# Shaping a minibinder against a bacterial HPt domain

A phenylalanine in a loop was the most distinctive residue of the binding site on the target, a bacterial HPt domain-containing protein. Nearby helices added a patch of leucine and valine side chains, along with polar and charged residues. All structures and binding effects described here were predicted by computation, and none was measured in an experiment.

Target sequence: MITIEKLNSFGADTTDGLERCFGNESLYLKLVTTIPEDSTFERLNQKIAEKNLDGAFEAAHALKGVLGNLSLTPLYEIAVEITELLRNRTQMDYSELLAKFFAKKDELGKLCAE

Starting binder sequence: SAMSFSGLSEEEKEEYLREIREAARGFIEEALRHIDRERRNGASEREVRKILKRLDFLVSLIERVLAQ

Folding the sequences together gives this model.
């Protein structure tokens, strides 16, 4: 079960996240719990494998928005980096960045499972 | 994993989504009361618009979660 304390240890700005949820801690925590299995992570990975940088940008930008509004800072910062590279349609090997992003997502998933 | 949705039965996933819907039930009223308080405390129209934008995004996020 995820808690404010576990999210703080993950690096989330839970003060900001709670403020964005108008102080509704139950809603904030439930929304955070859905993030590790958000299908958009897989869609980002798929669009990059297809070399569809337009679709990849759309997926990354959507994740950046969600992660920012839940104040999940460690994930948000990686999403910003990926989004800006894709905004420019940078042709590069994204596998290392994606591995870092998915590893941090899985870390959050494990905290939610505790 | 989780609480992971990948490890939950369909019934457990449905219950979890119902809990999110229930947690959201009073959410809009709480947000509207918050906006009313900010206006009474002198918040500018720009400040109120920022709060409404946050509310709009959270509603969209809840809808996205409930659609999964």
């Amino acid at each position: 079960m995820i808690t404010i304390e576990k999210l703080n240890s993950f690096g989330a700005d839970t003060t900001d996240g709670l403020e964005r949820c108008f102080g509704n801690e139950s809603l904030y925590l439930k929304l955070v719990t859905t993030i590790p299995e958000d299908s958009t992570f897989e869609r980002l990975n798929q669009k990059i494998a297809e070399k569809n940088l337009d679709g990849a940008f759309e997926a990354a930008h959507a994740l950046k928005g969600v992660l920012g509004n839940l104040s999940l800072t460690p994930l948000y910062e990686i999403a910003v980096e990926i989004t800006e590279l894709l905004r420019n349609r940078t042709q590069m090997d994204y596998s290392e960045l994606l591995a870092k992003f998915f590893a941090k997502k899985d870390e959050l998933g494990k905290l939610c499972a505790e | 994993s989780a609480m992971s949705f990948s490890g939950l039965s369909e019934e457990e996933k449905e219950e979890y989504l119902r809990e999110i819907r229930e947690a959201a039930r009073g959410f809009i009223e709480e947000a509207l009361r918050h906006i009313d308080r900010e206006r009474r405390n002198g918040a500018s129209e720009r400040e109120v618009r920022k709060i409404l934008k946050r509310l709009d995004f959270l509603v969209s996020l809840i809808e996205r979660v409930l659609a999964q």

The 68-residue binder surrounded target F22 with F27, A31 and H34 from its first helix and I51, L55 and L58 from its second. Farther along helix 2, L61 lay against target L31, V66 and L70, and R64 formed a salt bridge with target D38. Binder E19 paired with target K30, while the N-terminal loop hydrogen-bonded to target E37.

All substitutions were in the binder. Each mutant was built from the best design so far, called the baseline, and compared with it.

## 1. L58Q

L58Q came out level with the baseline in the prediction. In helix 2, leucine had rested against target C21 and F22, whereas glutamine hydrogen-bonded to target N69 and the backbone of R20. The backbone of binder A23 also lost its bond to target N24. The polar gains may have offset these losses, and leucine was kept.

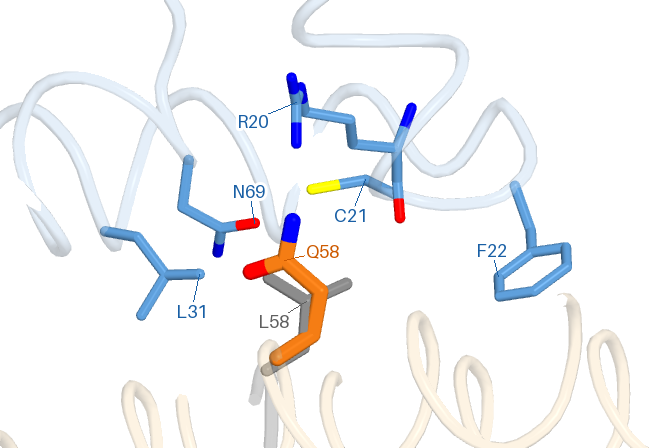
L58Q with target R20, C21, F22, L31 and N69, showing the old side chain in gray, the new one in orange and target residues in blue. Dashes in these pictures mark polar contacts in a single prediction; only those that persist from model to model count as bonds in the text.

## 2. S4N/S6G/E30D

S4N/S6G/E30D made no appreciable difference in silico. In the N-terminal loop, N4 formed a backbone-to-backbone hydrogen bond with target E37, but G6 gave up serine's bonds to that residue. Position 30 in helix 1 only grazed the target with either acid. Gains and losses may have cancelled, and the baseline stood.

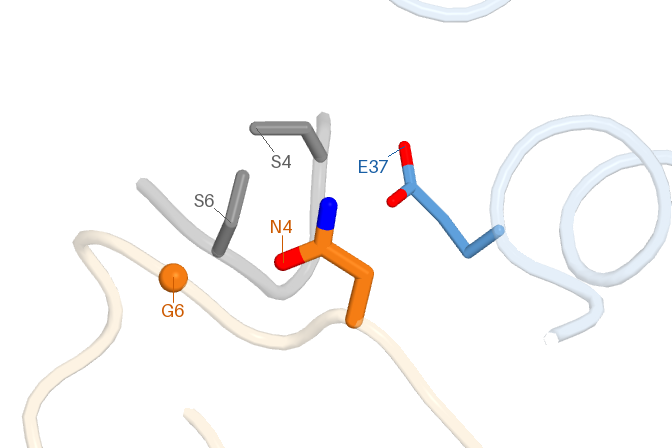
S4N and S6G near target E37, with the old binder laid onto the new pose.

## 3. F5Y

By the score, F5Y was on a par with the baseline and was not retained. This loop residue had bonded to target E37 through its backbone, and as tyrosine it made only faint contact there. The added hydroxyl found no steady partner on the target.

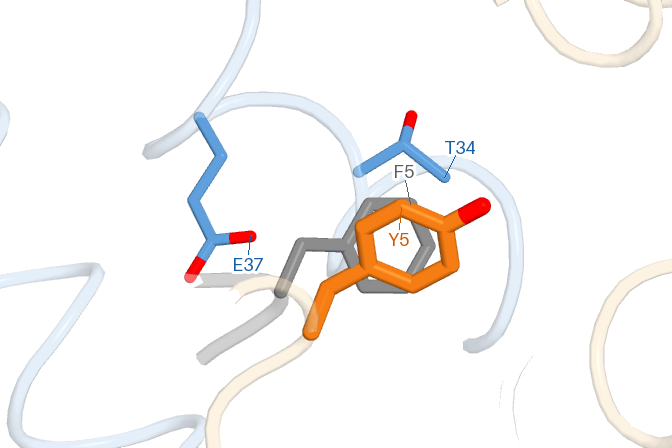
F5Y beside target T34 and E37.

## 4. Y16F/H34Y/D56N

The Y16F/H34Y/D56N mutant roughly tied with the baseline in the prediction. In helix 1, F16 lost tyrosine's hydrogen bond to the backbone of target K30, but still touched K30 and T33 and added T34. Binder Y34 met target F22 as histidine had, and position 56 in helix 2 stayed out of the interface. None of the three was adopted.

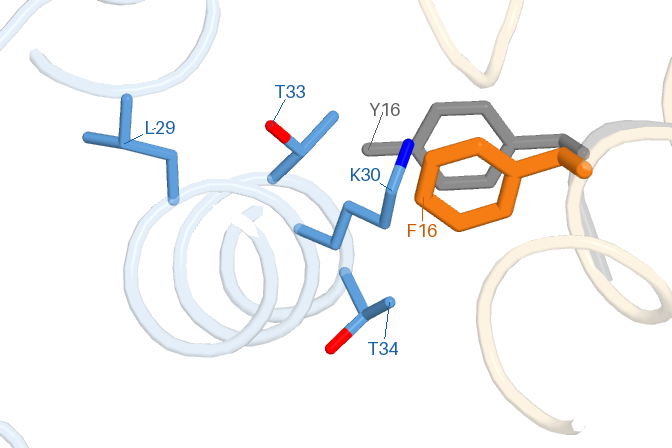
Y16F from the triple mutant, with target L29, K30, T33 and T34.

## 5. Y16F

Y16F alone also performed much like the baseline in silico, so tyrosine stayed. The ring again exchanged a hydrogen bond to the backbone of target K30 for contact with target T34. Isolating the substitution suggested that the hydroxyl was dispensable, although removing it brought no evident benefit in this background.

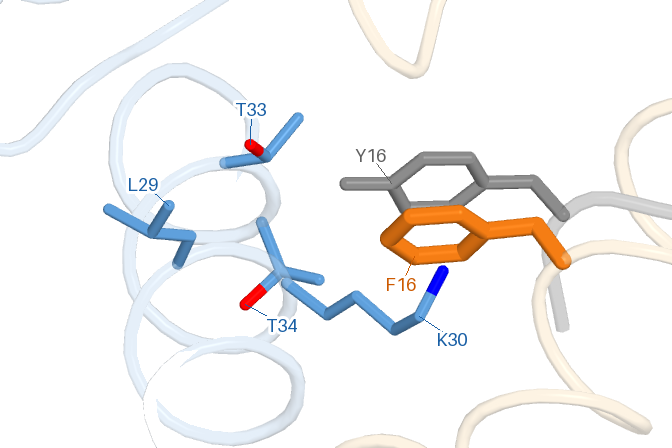
Y16F with target L29, K30, T33 and T34.

## 6. L61M

L61M came out behind in the prediction and was discarded. Methionine preserved this helix 2 position's contacts with target L31 and L70 but lost V66, and neighbouring binder I62 lost target L31. A slender, flexible chain apparently filled this hydrophobic patch less well than branched leucine did.

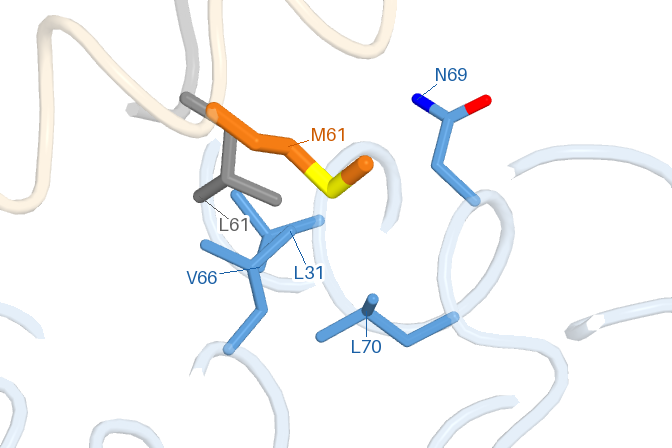
L61M among target L31, V66, N69 and L70.

## 7. Q68W

Q68W left the score essentially unchanged and was not kept. The terminal glutamine had made no lasting contact, while tryptophan reached target T34 and D38. Elsewhere, binder E19 packed less closely against target K30. Extra contact at a chain end did not translate into a predicted advantage.

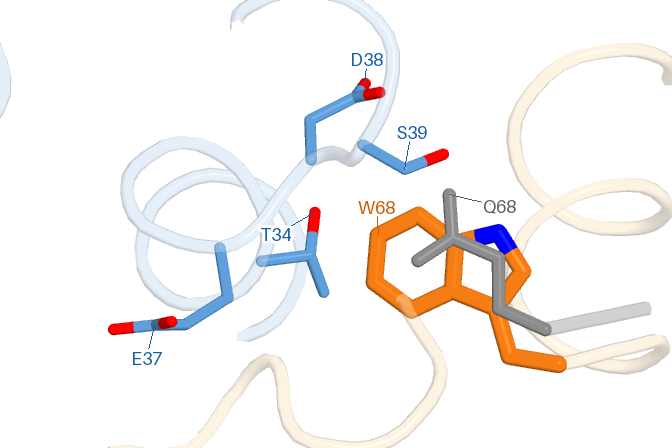
Q68W near target T34, E37, D38 and S39.

## 8. A2I/A31W/I51R

A2I/A31W/I51R underperformed in silico, and the baseline held. Binder A2 had made a backbone hydrogen bond with target A113, while A31 and I51 had flanked target F22 from the two helices. The mutant could not be placed reliably, so its contacts were unknown. A bulky tryptophan or charged arginine might have disrupted the pocket around F22, but neither was tested alone.

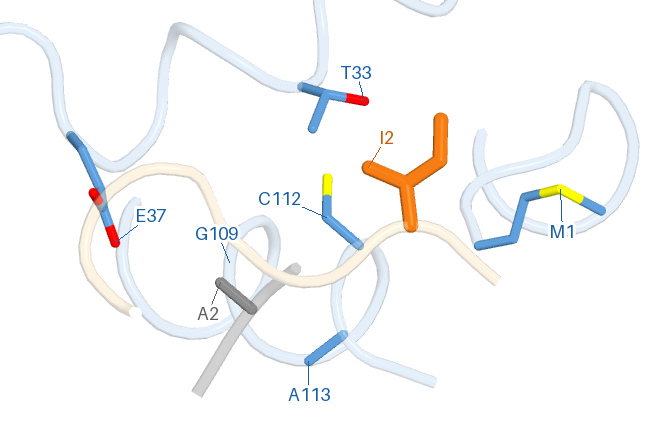
A2I laid onto the earlier design's pose, near target residues including E37, C112 and A113.

## 9. A31T/L55V/R64N

A31T/L55V/R64N was far inferior by the score and was dropped. In the baseline, A31 and L55 had touched target F22, and R64 had bonded to target D38 and T40. No dependable pose emerged for the mutant. Short, neutral asparagine could not reproduce a salt bridge, and β-branched threonine and valine tend to suit helices poorly, so any of the three might have contributed.

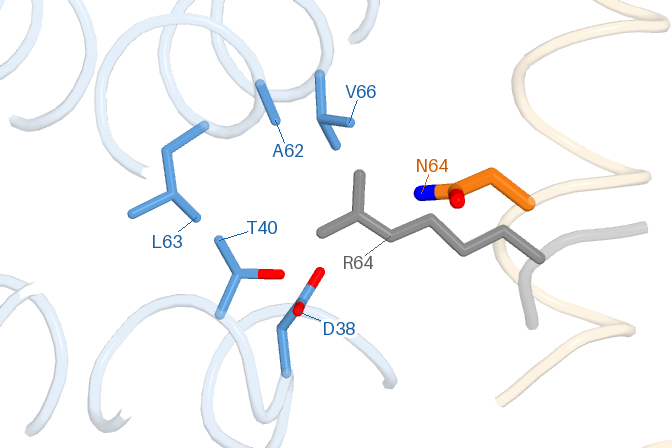
R64N with target D38, T40, A62, L63 and V66.

## 10. L61Y

L61Y came out far ahead in the prediction and became the baseline. Tyrosine kept leucine's contacts with target L31 and V66, gave up L70, and both touched and hydrogen-bonded to target T34. Elsewhere, binder E30 gained a bond to target N24, and S6 lost one to target E37.

As the only substitution, L61Y accounted for the gain. The contrast with methionine suggested that hydrophobicity alone was insufficient: a rigid ring could cover the nonpolar patch while presenting a hydroxyl to its polar edge.

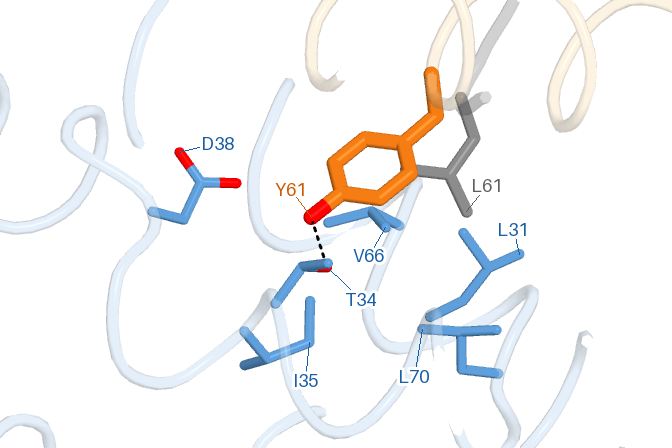
L61Y among target L31, T34, I35, D38, V66 and L70.

## 11. I62V

I62V underperformed the new baseline in silico. Isoleucine in helix 2 had spanned target L27 and L31, but valine, one carbon smaller, reached only L31. Since both residues are β-branched and nonpolar, the shorter reach was the likely cause. Isoleucine stayed.

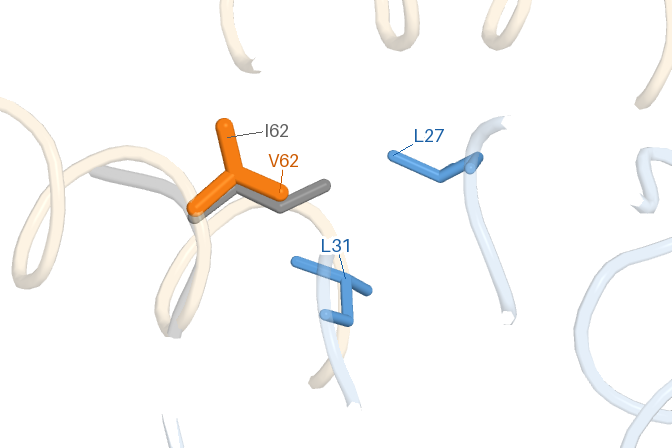
I62V beside target L27 and L31.

## 12. S4N/Y16F/A31G

S4N/Y16F/A31G was superior by the score, and all three were carried forward. Where S4 had only brushed target E37, N4 bonded to it backbone to backbone and touched target S39. F16 traded a hydrogen bond to target T33 for packing against T33 and T34. G31 largely withdrew from target F22, and binder L58 gained contact with target R20.

S4N and Y16F had both appeared in neutral mutants before. The gain could therefore have come from glycine, from the combination or from the new Y61 background.

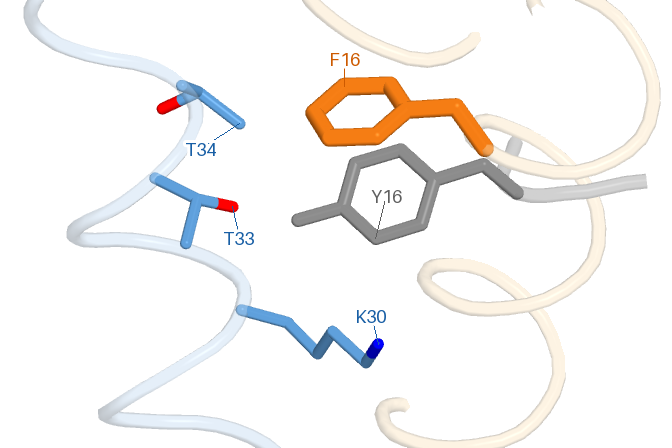
Y16F against target K30, T33 and T34.

## 13. I20Y/G31W/F57T

I20Y/G31W/F57T fell far behind in the prediction and was rejected. Binder I20 had lain against target K30, G31 had sat near target F22, and F57 in helix 2 had covered target G65, V66 and N69. The mutant's placement was too uncertain to assign contacts. Threonine probably could not replace a broad ring over the flat surface at a glycine, and the new aromatics may have crowded helix 1.

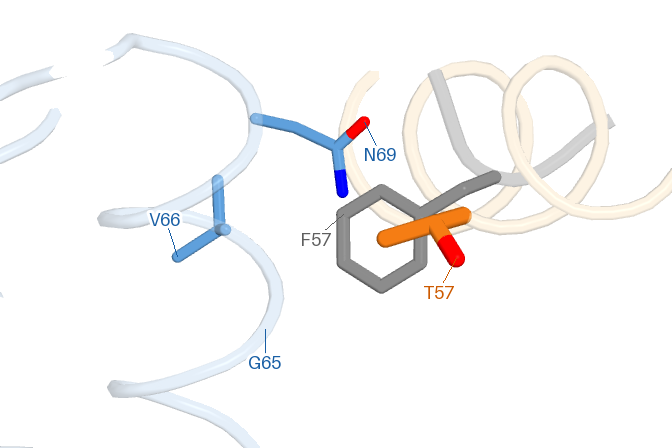
F57T with target G65, V66 and N69.

## 14. E19H/G31V/R64K

E19H/G31V/R64K underperformed by a wide margin in silico, leaving the baseline in place. H19 in helix 1 lost glutamate's salt bridge to target K30, and V31 pressed against target F22. K64 preserved the salt bridge to target D38 and bonded to T40, but binder S1 and A2 lost their backbone bonds to target S39. The missing charge pair, a looser N-terminus and added bulk at position 31 were all plausible causes.

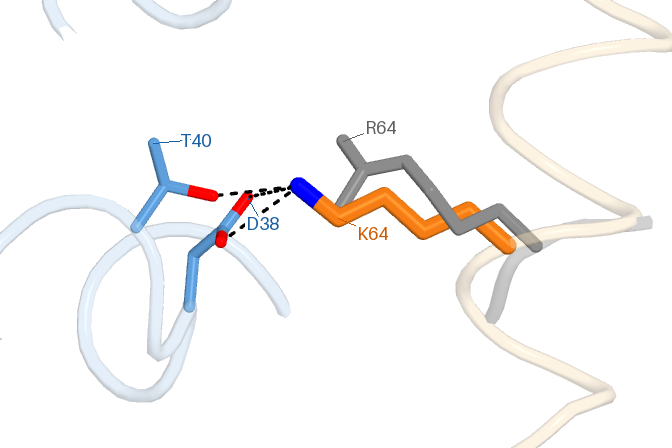
R64K beside target D38 and T40.

## 15. A24G

A24G was about even with the baseline by the score. Alanine in helix 1 had only skimmed target L27, and glycine made no steady contact, so little seemed to be at stake. New contacts elsewhere, including binder M3 with target T34, brought no net gain, and alanine was retained.

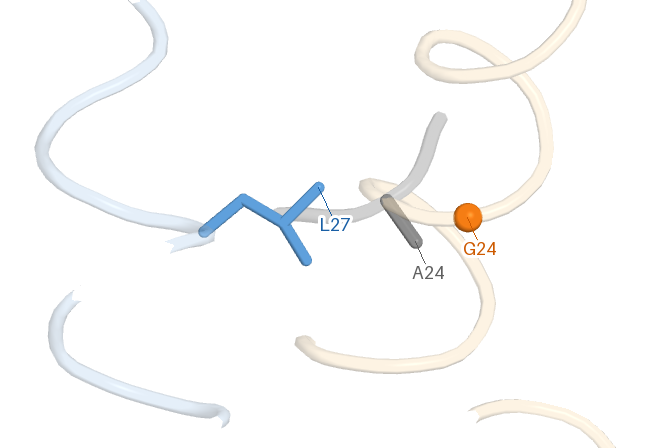
A24G near target L27.

## 16. R54D/F57Y/Y61M

R54D/F57Y/Y61M came out far behind in the prediction and was set aside. All three lay in helix 2, and the mutant yielded no trustworthy pose. Aspartate might have relieved the repulsion between R54 and target R20, but methionine removed the Y61 ring and the hydroxyl that had bonded to target T34. Its earlier result made methionine a suspect, although a new hydroxyl at position 57 might also have fitted poorly against target G65, V66 and N69.

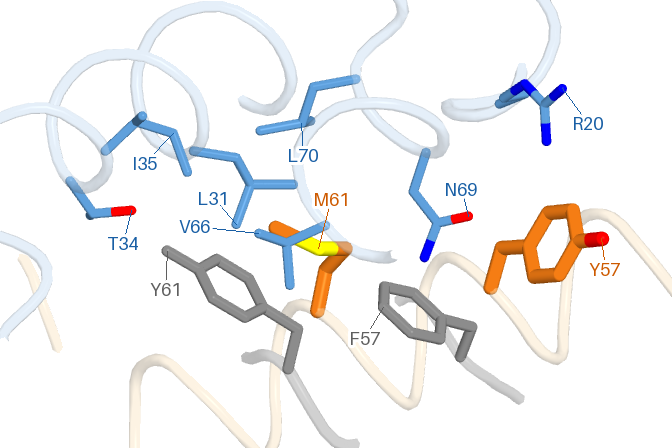
Y61M and F57Y with target residues including L31, T34, V66 and N69.

## 17. M3F/R54S/L55F

M3F/R54S/L55F outperformed the baseline in silico and replaced it. In the loop, F3 kept methionine's contact with target D38 and added T34. In helix 2, R54 had held a positive charge close to target R20, whereas S54 hydrogen-bonded to R20 and N69. F55 met target F22 as leucine had, now ring against ring. Relief of repulsion and broader aromatic packing could both have helped, but their effects were not separated.

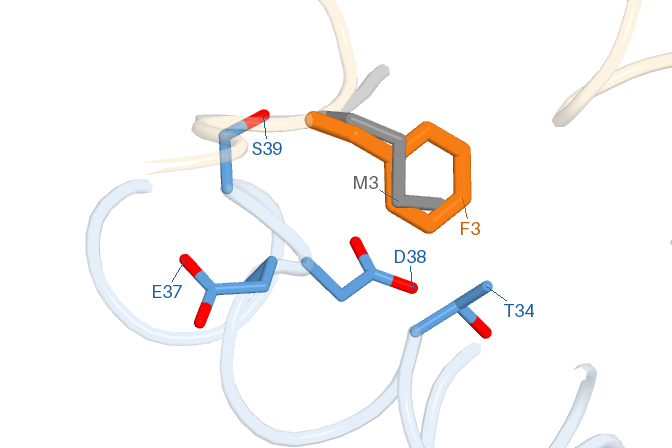
M3F with target T34, E37, D38 and S39.

## 18. I20V/A24G/E38I

I20V/A24G/E38I drew level in the prediction and was not adopted. Along helix 1, V20 maintained isoleucine's contact with target K30, G24 scarcely reached target L27, and position 38 remained clear of the target. The mutant thus appeared to leave the working interface intact.

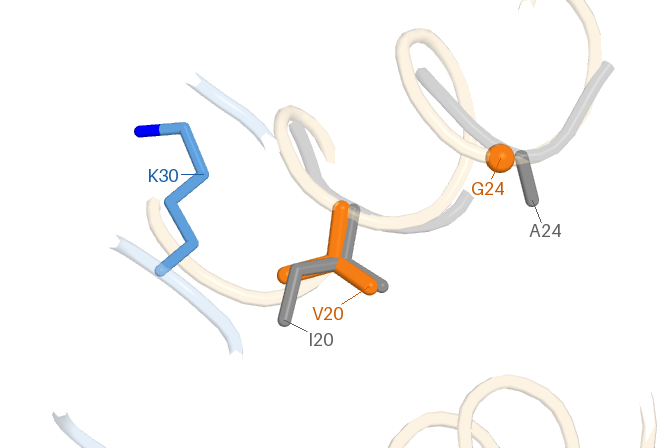
I20V and A24G with target K30.

## What the target wants from a binder

The best design was mutant 17, which carried M3F/S4N/Y16F/A31G/R54S/L55F/L61Y relative to the start. It came out far ahead of the starting binder, and its interface was predicted with confidence.

Final binder sequence: SAFNFSGLSEEEKEEFLREIREAARGFIEEGLRHIDRERRNGASEREVRKILKSFDFLVSYIERVLAQ

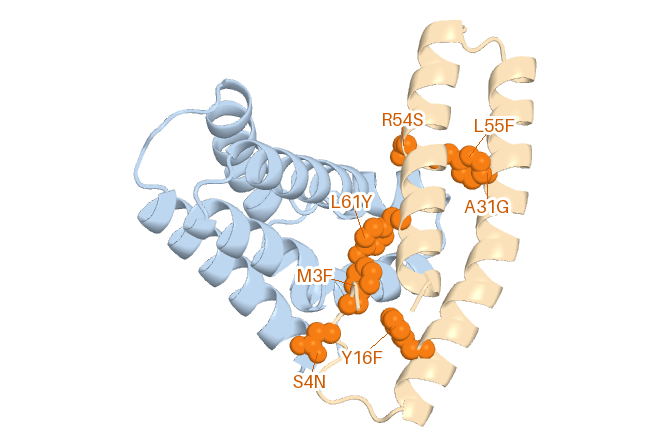
The final complex, with the target in pale blue, the binder in pale orange and side chains that differ from the start as orange spheres.

The predictions most clearly favored tyrosine at binder position 61, covering target L31 and V66 while bonding to T34, and isoleucine at 62, long enough to span target L27 and L31. Single substitutions supported both choices.

Evidence elsewhere came mainly from combined substitutions and modelled contacts. Around target F22, the predictions favored rings at binder positions 27, 34 and 55, with very little bulk at 31. The preferred design also placed F57 over target G65 and V66, a small polar residue at 54 beside target R20, and complementary charges at 19 and 64 facing target K30 and D38. Its N-terminal loop held target E37 and S39 largely through backbone bonds, while aromatic residues at 3 and 16 flanked target T34.

The predictions argued against methionine at 61 and valine at 62. More tentatively, they disfavored removing the ring at 57, giving up either salt bridge, or placing anything larger than alanine at 31, since every mutant that did so fell behind, though always with other substitutions present.